Engineer: The target is a GNAT family N-acetyltransferase from Pediococcus: MNKFELYHPILTEHFALDWLTHSKVRDIFELRHDPEIAKASDRDIDATIEDTTTYVNQMMRLVMNNEALIWGITDQNTHEFLGTFCIWDFDQAQKSASVRFEILRNQQHKGIMSEVLRRMSIFSFEELGLEKLFATALKNNTIARTLLEQVGFSAVASQTDNQNITLELNRH

The starting minibinder is: NELDPDGLTPEEDEEQENRMYEEINVLFALRGAALRNRAVVGEGRLREIDDAPEAAFFAVDAFRKR

Predicted complex (target, then binder):
Amino acid sequence: MNKFELYHPILTEHFALDWLTHSKVRDIFELRHDPEIAKASDRDIDATIEDTTTYVNQMMRLVMNNEALIWGITDQNTHEFLGTFCIWDFDQAQKSASVRFEILRNQQHKGIMSEVLRRMSIFSFEELGLEKLFATALKNNTIARTLLEQVGFSAVASQTDNQNITLELNRH
Amino acid sequence: NELDPDGLTPEEDEEQENRMYEEINVLFALRGAALRNRAVVGEGRLREIDDAPEAAFFAVDAFRKR
């Protein structure tokens, strides 16, 4: 793998993935402060914009240390912030990583994350040289599970617990 | 709602923070170019460029805490 900080920008047909520092902190806060998004993602909300600034700086330090990749998603035409995409939990022995993603509620159900996830699966296999991707979702997060299955992820029973389901995508 | 200690409105605070991140984006671009040209740039210069984004993130943290 190259240095993680070199993997930007990444373009899809309609969207761009770039460093969180290219987006306004208030736009990222709107995503991270939303209690429905936080609940679906099984995380705490950011209570203040200061919390979101801390998050941005911490995530970018992970990128600089080659520990995780995280991008903001924007519309290529309007430059509107739409959500985030993350690749993390790299396992060198299995050549695997986990994906995590969020989309603003008013931008959901528009095919944005389907397009992004398909592109980022190819990026993961072709550019990162991974053999497998994992995604973990709450069992009741039907939207995320349906999206993952439509892209080709399949449930992994051995990695499913009481509250969560893990899905995998293998390189072809 | 509240002015921060230096009298900026919440909107002015956000604009200043966004400008600081724009400067960080420039530092990341310089660092990326240097990493791609490692043999030409030299090791000492690379270390200076490697540390610049970290220092800039400290400045954002300090601005936020004031």
């Amino acid at each position: 793998m190259n240095k993680f900080e070199l993997y930007h920008p990444i373009l899809t047909e309609h969207f761009a993935l770039d460093w969180l520092t290219h987006s306004k902190v208030r736009d990222i806060f709107e995503l991270r402060h939303d209690p429905e998004i936080a609940k679906a993602s099984d995380r705490d909300i950011d209570a203040t914009i200061e919390d979101t600034t801390t998050y941005v700086n911490q995530m970018m330090r992970l990128v600089m240390n080659n520990e995780a990749l995280i991008w903001g998603i924007t519309d290529q035409n309007t430059h509107e912030f739409l959500g985030t995409f993350c690749i993390w939990d790299f396992d060198q022995a299995q050549k695997s990583a986990s994906v995590r993603f969020e989309i603003l509620r008013n931008q959901q159900h528009k095919g944005i994350m389907s397009e992004v996830l398909r592109r980022m699966s190819i990026f993961s296999f072709e550019e990162l040289g991974l053999e497998k991707l994992f995604a973990t979702a709450l069992k009741n997060n039907t939207i995320a599970r349906t999206l993952l299955e439509q892209v080709g992820f399949s449930a992994v029973a051995s990695q499913t617990d009481n509250q969560n389901i893990t899905l995998e995508l293998n390189r072809h | 709602n509240e002015l921060d200690p230096d009298g900026l409105t919440p909107e002015e605070d956000e604009e200043q923070e966004n400008r600081m991140y724009e400067e960080i984006n420039v530092l990341f671009a310089l660092r990326g170019a240097a990493l791609r040209n490692r043999a030409v740039v030299g090791e000492g210069r690379l270390r200076e460029i490697d540390d610049a984004p970290e220092a800039a993130f400290f400045a954002v943290d300090a601005f936020r805490k004031r």

Analyst: All structures and binding effects here are computed predictions, not measurements.

Engineer: Binder F57, on helix 2, rests against target T21, N57, M60 and M64. What does F57→S do?

Analyst: Predicted affinity is far lower, so the start remains the working design. No reliable binding pose emerges, probably because serine cannot fill the space the ring leaves.

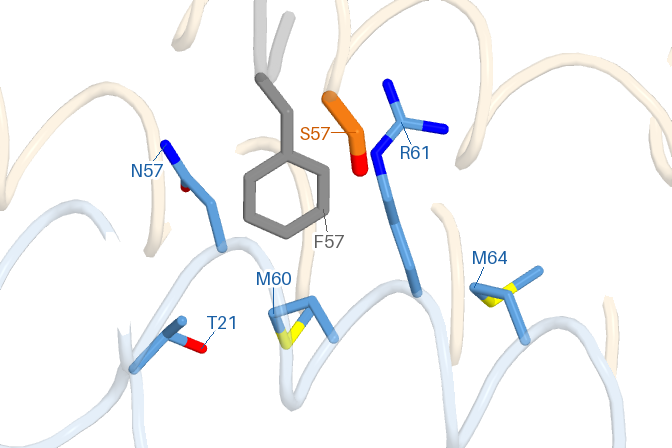
F57→S, with the old side chain gray, the new one orange, and target T21, N57, M60, R61 and M64 blue. Each close-up shows one of several predicted models, with close polar atoms joined by dashes; some don't hold up in repeat predictions, and the text doesn't count them.

Engineer: Its neighbor F58 only grazes target R61. How about F58→D?

Analyst: That ranks higher and becomes the working design. D58 forms a salt bridge with R61, whose positive charge likely suits a carboxylate better than a loosely placed ring.

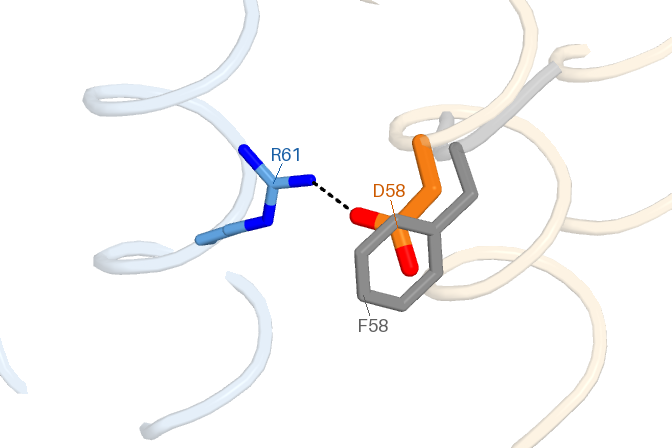
F58→D beside target R61.

Engineer: On helix 1, binder E17 touches target V25 and T53, hydrogen-bonding to the latter. What follows from E17→I?

Analyst: The design is predicted to bind more tightly, and I17 is kept. It retains the V25 contact, while binder Y21 gains a hydrogen bond to the T53 backbone. A nonpolar side chain may sit more comfortably against valine.

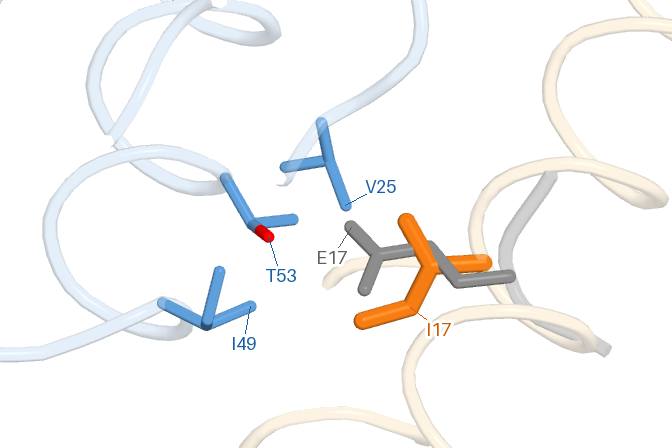
E17→I with target V25, I49 and T53.

Engineer: Binder D13 has no lasting target contact, and P53 just brushes target M64. What about D13→R + P53→I?

Analyst: The pair comes out ahead in the prediction, and both carry forward. R13 forms a salt bridge with target E50, and I53 settles against M64, though binder F57 loses some contacts. Either substitution could be responsible.

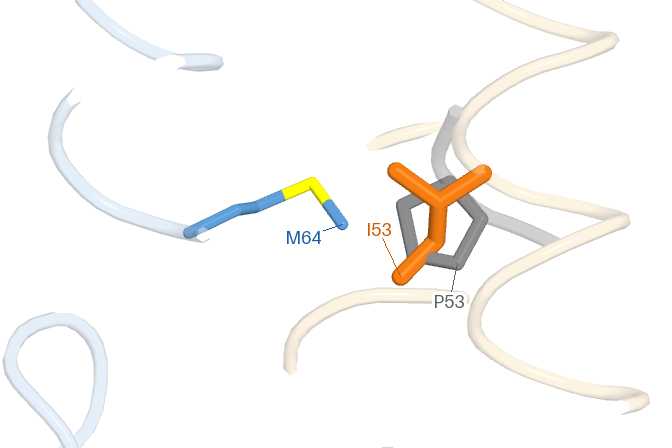
P53→I beside target M64.

Engineer: Binder F28 lies against target W19, M60 and M64, while binder R31 pairs with target E5, near the like charge of K3. How does F28→M + R31→N fare?

Analyst: It ranks far lower, and neither is kept. The binder adopts another pose, with M28 against target T53 and V56 and N31 hydrogen-bonded to target N57. The old residues may hold the original orientation, but their roles can't be separated here.

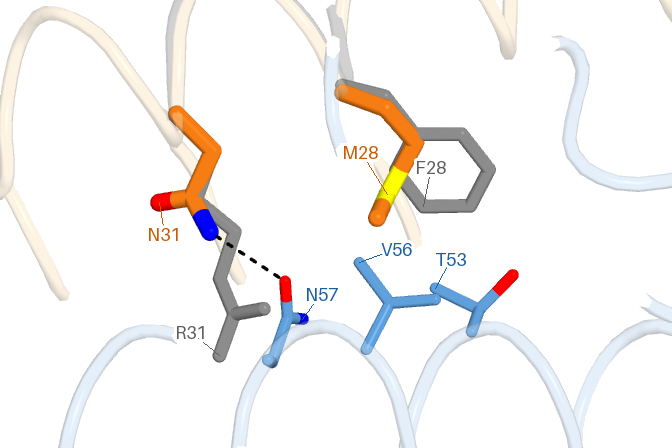
F28→M + R31→N, with the old binder overlaid on the new pose near target T53, V56 and N57.

Engineer: Binder R13 has that salt bridge to target E50. What happens with R13→G?

Analyst: Predicted affinity is about the same, so R13 stays. Glycine makes no lasting contact, which suggests that the bridge is dispensable and that P53→I supplies most of the earlier pair's gain.

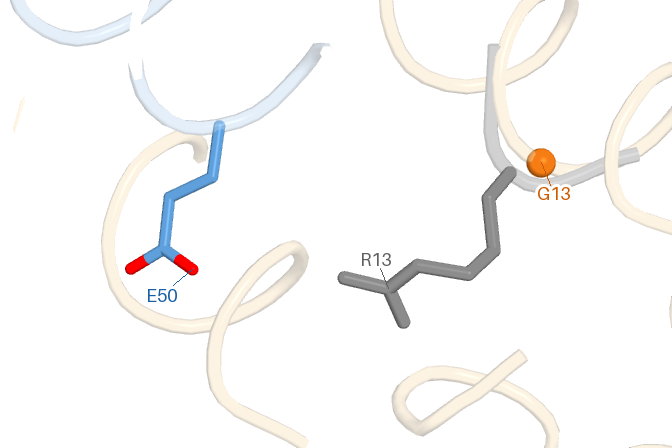
R13→G near target E50.

Engineer: Binder E54 forms a salt bridge with target R61. And E54→F?

Analyst: Predicted affinity is higher, and F54 joins the working design. The ring lies against target R61 and M64. With binder D58 and D61 already pairing with that arginine, nonpolar cover is plausibly worth more than another acid.

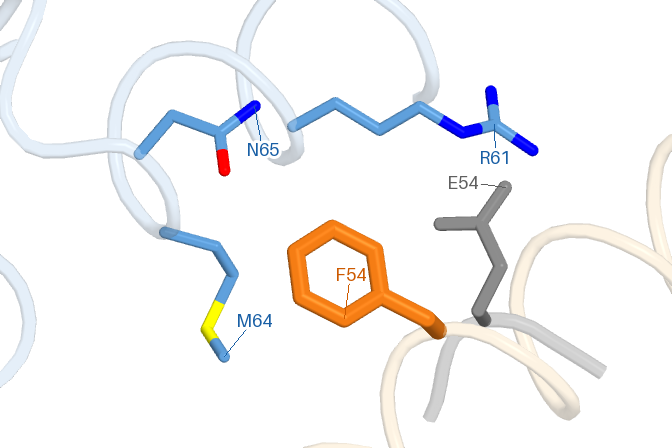
E54→F with target R61, M64 and N65.

Engineer: Binder D58 also pairs with target R61. How does D58→N compare?

Analyst: It is predicted to bind more weakly, so D58 stays. Asparagine hydrogen-bonds to R61, but the salt bridge is gone. Since the two side chains are similar in size, charge is the likely difference.

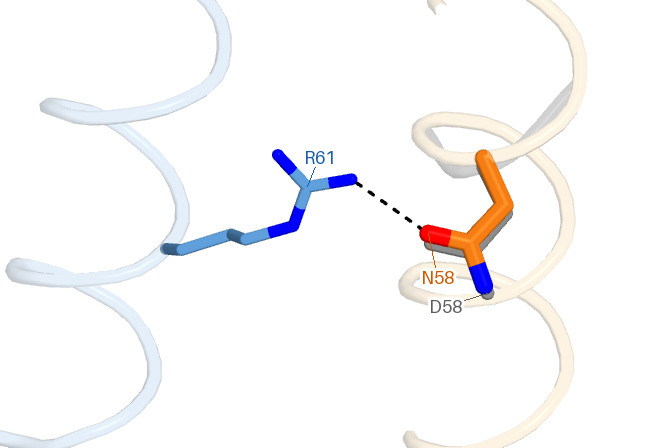
D58→N beside target R61.

Engineer: And D58→Q, at the same salt bridge?

Analyst: This design ranks lower and is set aside. Glutamine finds no stable partner, and binder F54 loses contact with target R61. Aspartate's lead over phenylalanine and both amides points to a preference for negative charge.

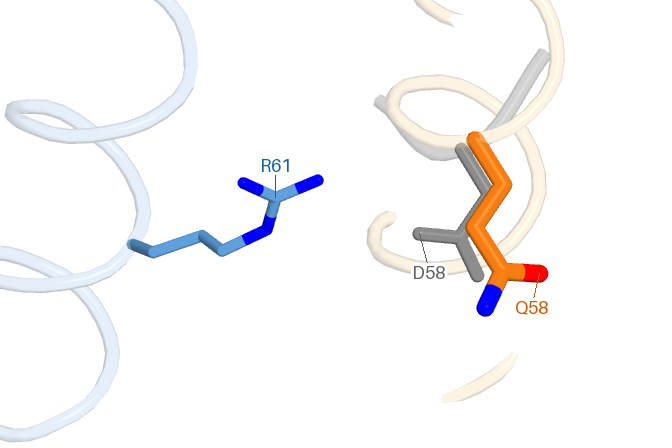
D58→Q beside target R61.

Engineer: Binder N25 touches target T21 and H22, hydrogen-bonding to T21's backbone and side chain. What does N25→L give?

Analyst: Much lower predicted affinity, so N25 remains. Leucine touches target W19, T21 and H22, but its side chain cannot make hydrogen bonds. Nonpolar contact apparently does not replace them.

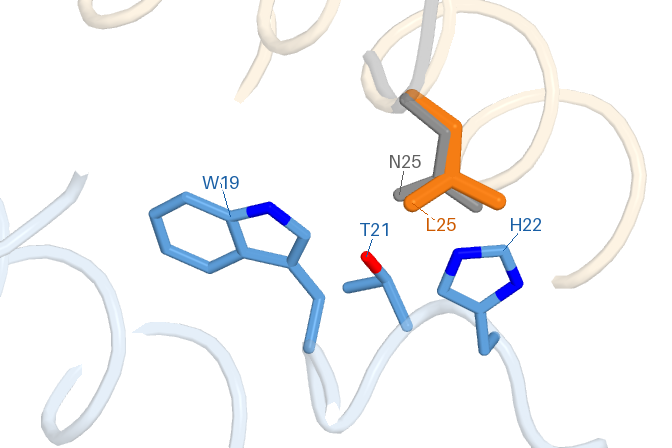
N25→L with target W19, T21 and H22.

Engineer: Binder M20 makes no consistent contact with the target. What about M20→L?

Analyst: It comes out behind in the prediction, and M20 is retained. Leucine doesn't engage the target either. Contacts shift elsewhere, but they don't clearly explain the result.

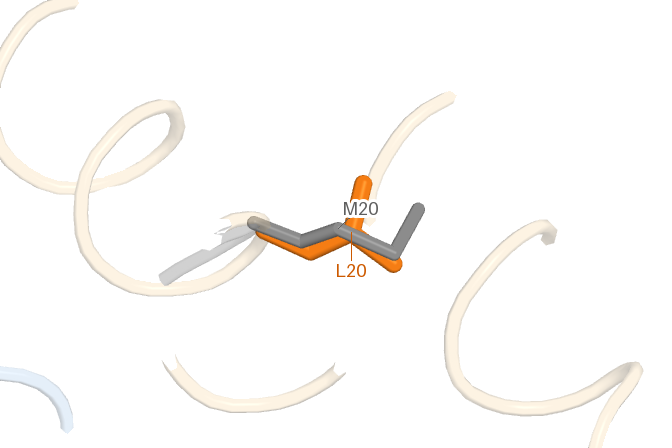
M20→L, with no target residue close enough to show.

Engineer: Binder I17 now sits against target V25 and T53. How does I17→L do?

Analyst: Predicted affinity is lower, so the working design keeps I17. Leucine touches T53 but loses V25. Both side chains are nonpolar, so shape seems to matter as well.

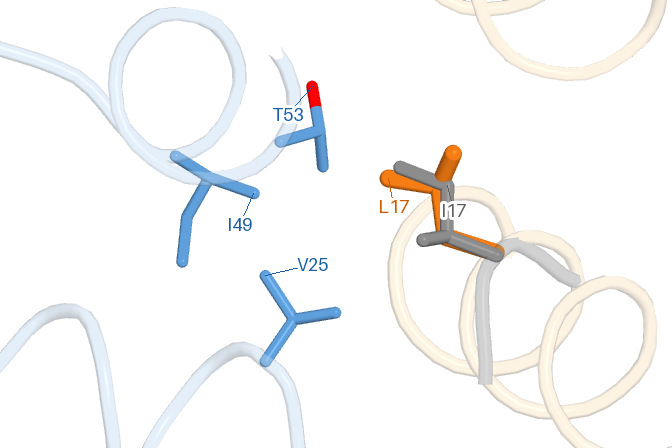
I17→L with target V25, I49 and T53.

Engineer: Binder D61 hydrogen-bonds to target N57 and forms a salt bridge with target R61. What is the effect of D61→E?

Analyst: The design ranks lower, leaving D61 in place. Glutamate preserves the hydrogen bond but loses the bridge, probably because its extra length misplaces the charge.

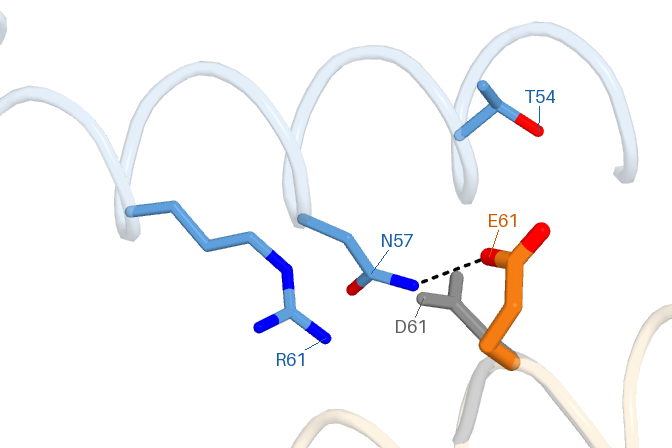
D61→E with target T54, N57 and R61.

Engineer: Binder N18 contacts target K24 and hydrogen-bonds to the backbone of target V25. And N18→I?

Analyst: It is predicted to bind far more weakly, and N18 stays. There is no dependable pose to inspect, but isoleucine's inability to make that hydrogen bond is a plausible cause.

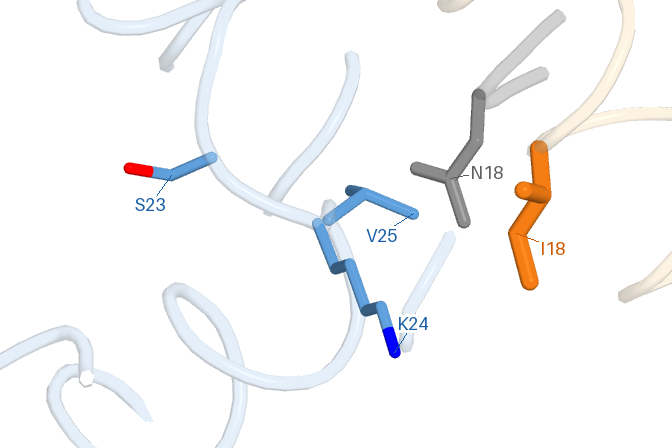
N18→I with target S23, K24 and V25.

Engineer: Binder R64 lies along target T53 and T54, with a hydrogen bond to T54. Where does R64→Y land?

Analyst: About level in the prediction, so R64 is retained. Tyrosine contacts target E50 and T53 without the hydrogen bond, suggesting that this position accepts different ways of covering the surface.

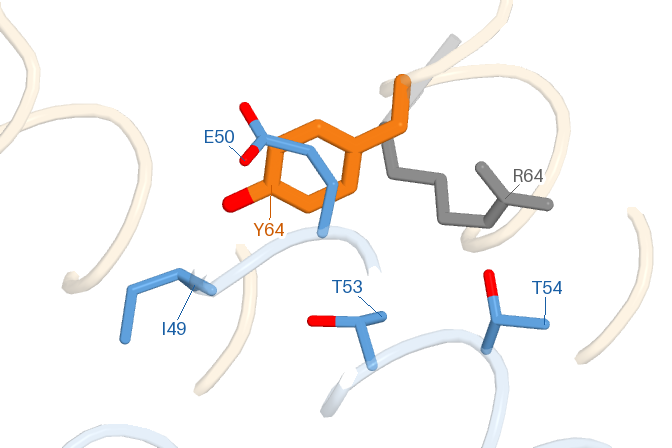
R64→Y with target I49, E50, T53 and T54.

Engineer: Binder D50 sits near target E5, another negative charge. What does D50→H do?

Analyst: It comes out ahead in the prediction and is kept. Histidine only skims target M64, while binder L35 gains contact with target E5 and binder F54 with target N65. Relief of repulsion seems a likelier reason than histidine's own contact.

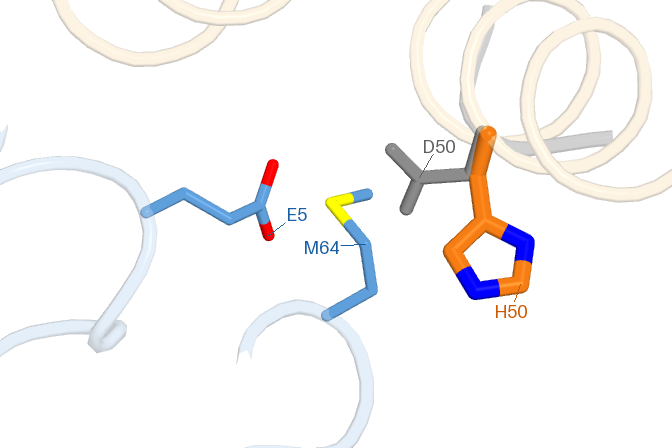
D50→H with target E5 and M64.

Engineer: Which design ranks highest overall?

Analyst: The one carrying D13→R + E17→I + D50→H + P53→I + E54→F + F58→D. Its predicted affinity is far higher than the start's, and its interface is modelled with confidence.

Its sequence is: NELDPDGLTPEEREEQINRMYEEINVLFALRGAALRNRAVVGEGRLREIHDAIFAAFDAVDAFRKR

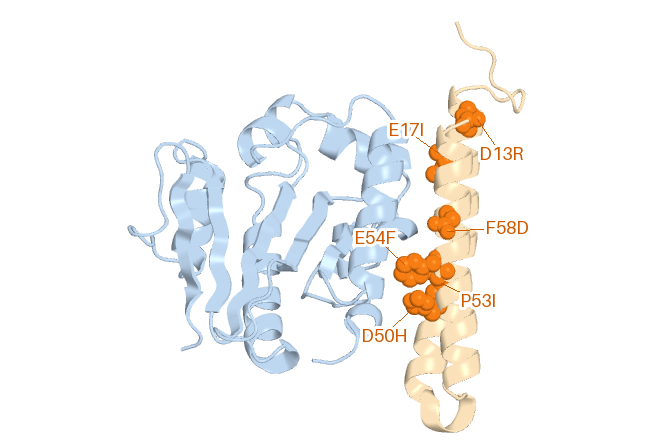
The final complex, with the target pale blue, the binder pale orange and side chains that differ from the start as orange spheres.

Engineer: What does this target want from a binder?

Analyst: On helix 1, the predictions favor asparagines at 18 and 25, hydrogen-bonding to the target backbone at V25 and T21, and isoleucine at 17 against target V25 and T53. They also favor keeping binder F28 and R31, judged only as a pair, facing target W19, M64 and E5.

On helix 2, they favor phenylalanine at 57 against target T21, N57 and M60, bulky nonpolar residues at 53 and 54 over target M64, and aspartates at 58 and 61 paired with target R61. Binder positions 13 and 64 appear more tolerant.

They disfavor nonpolar replacements for those asparagines, a small polar residue at 57, a neutral one at 58, a longer acid at 61, leucine at 17 or 20, and a negative charge at 50 beside target E5.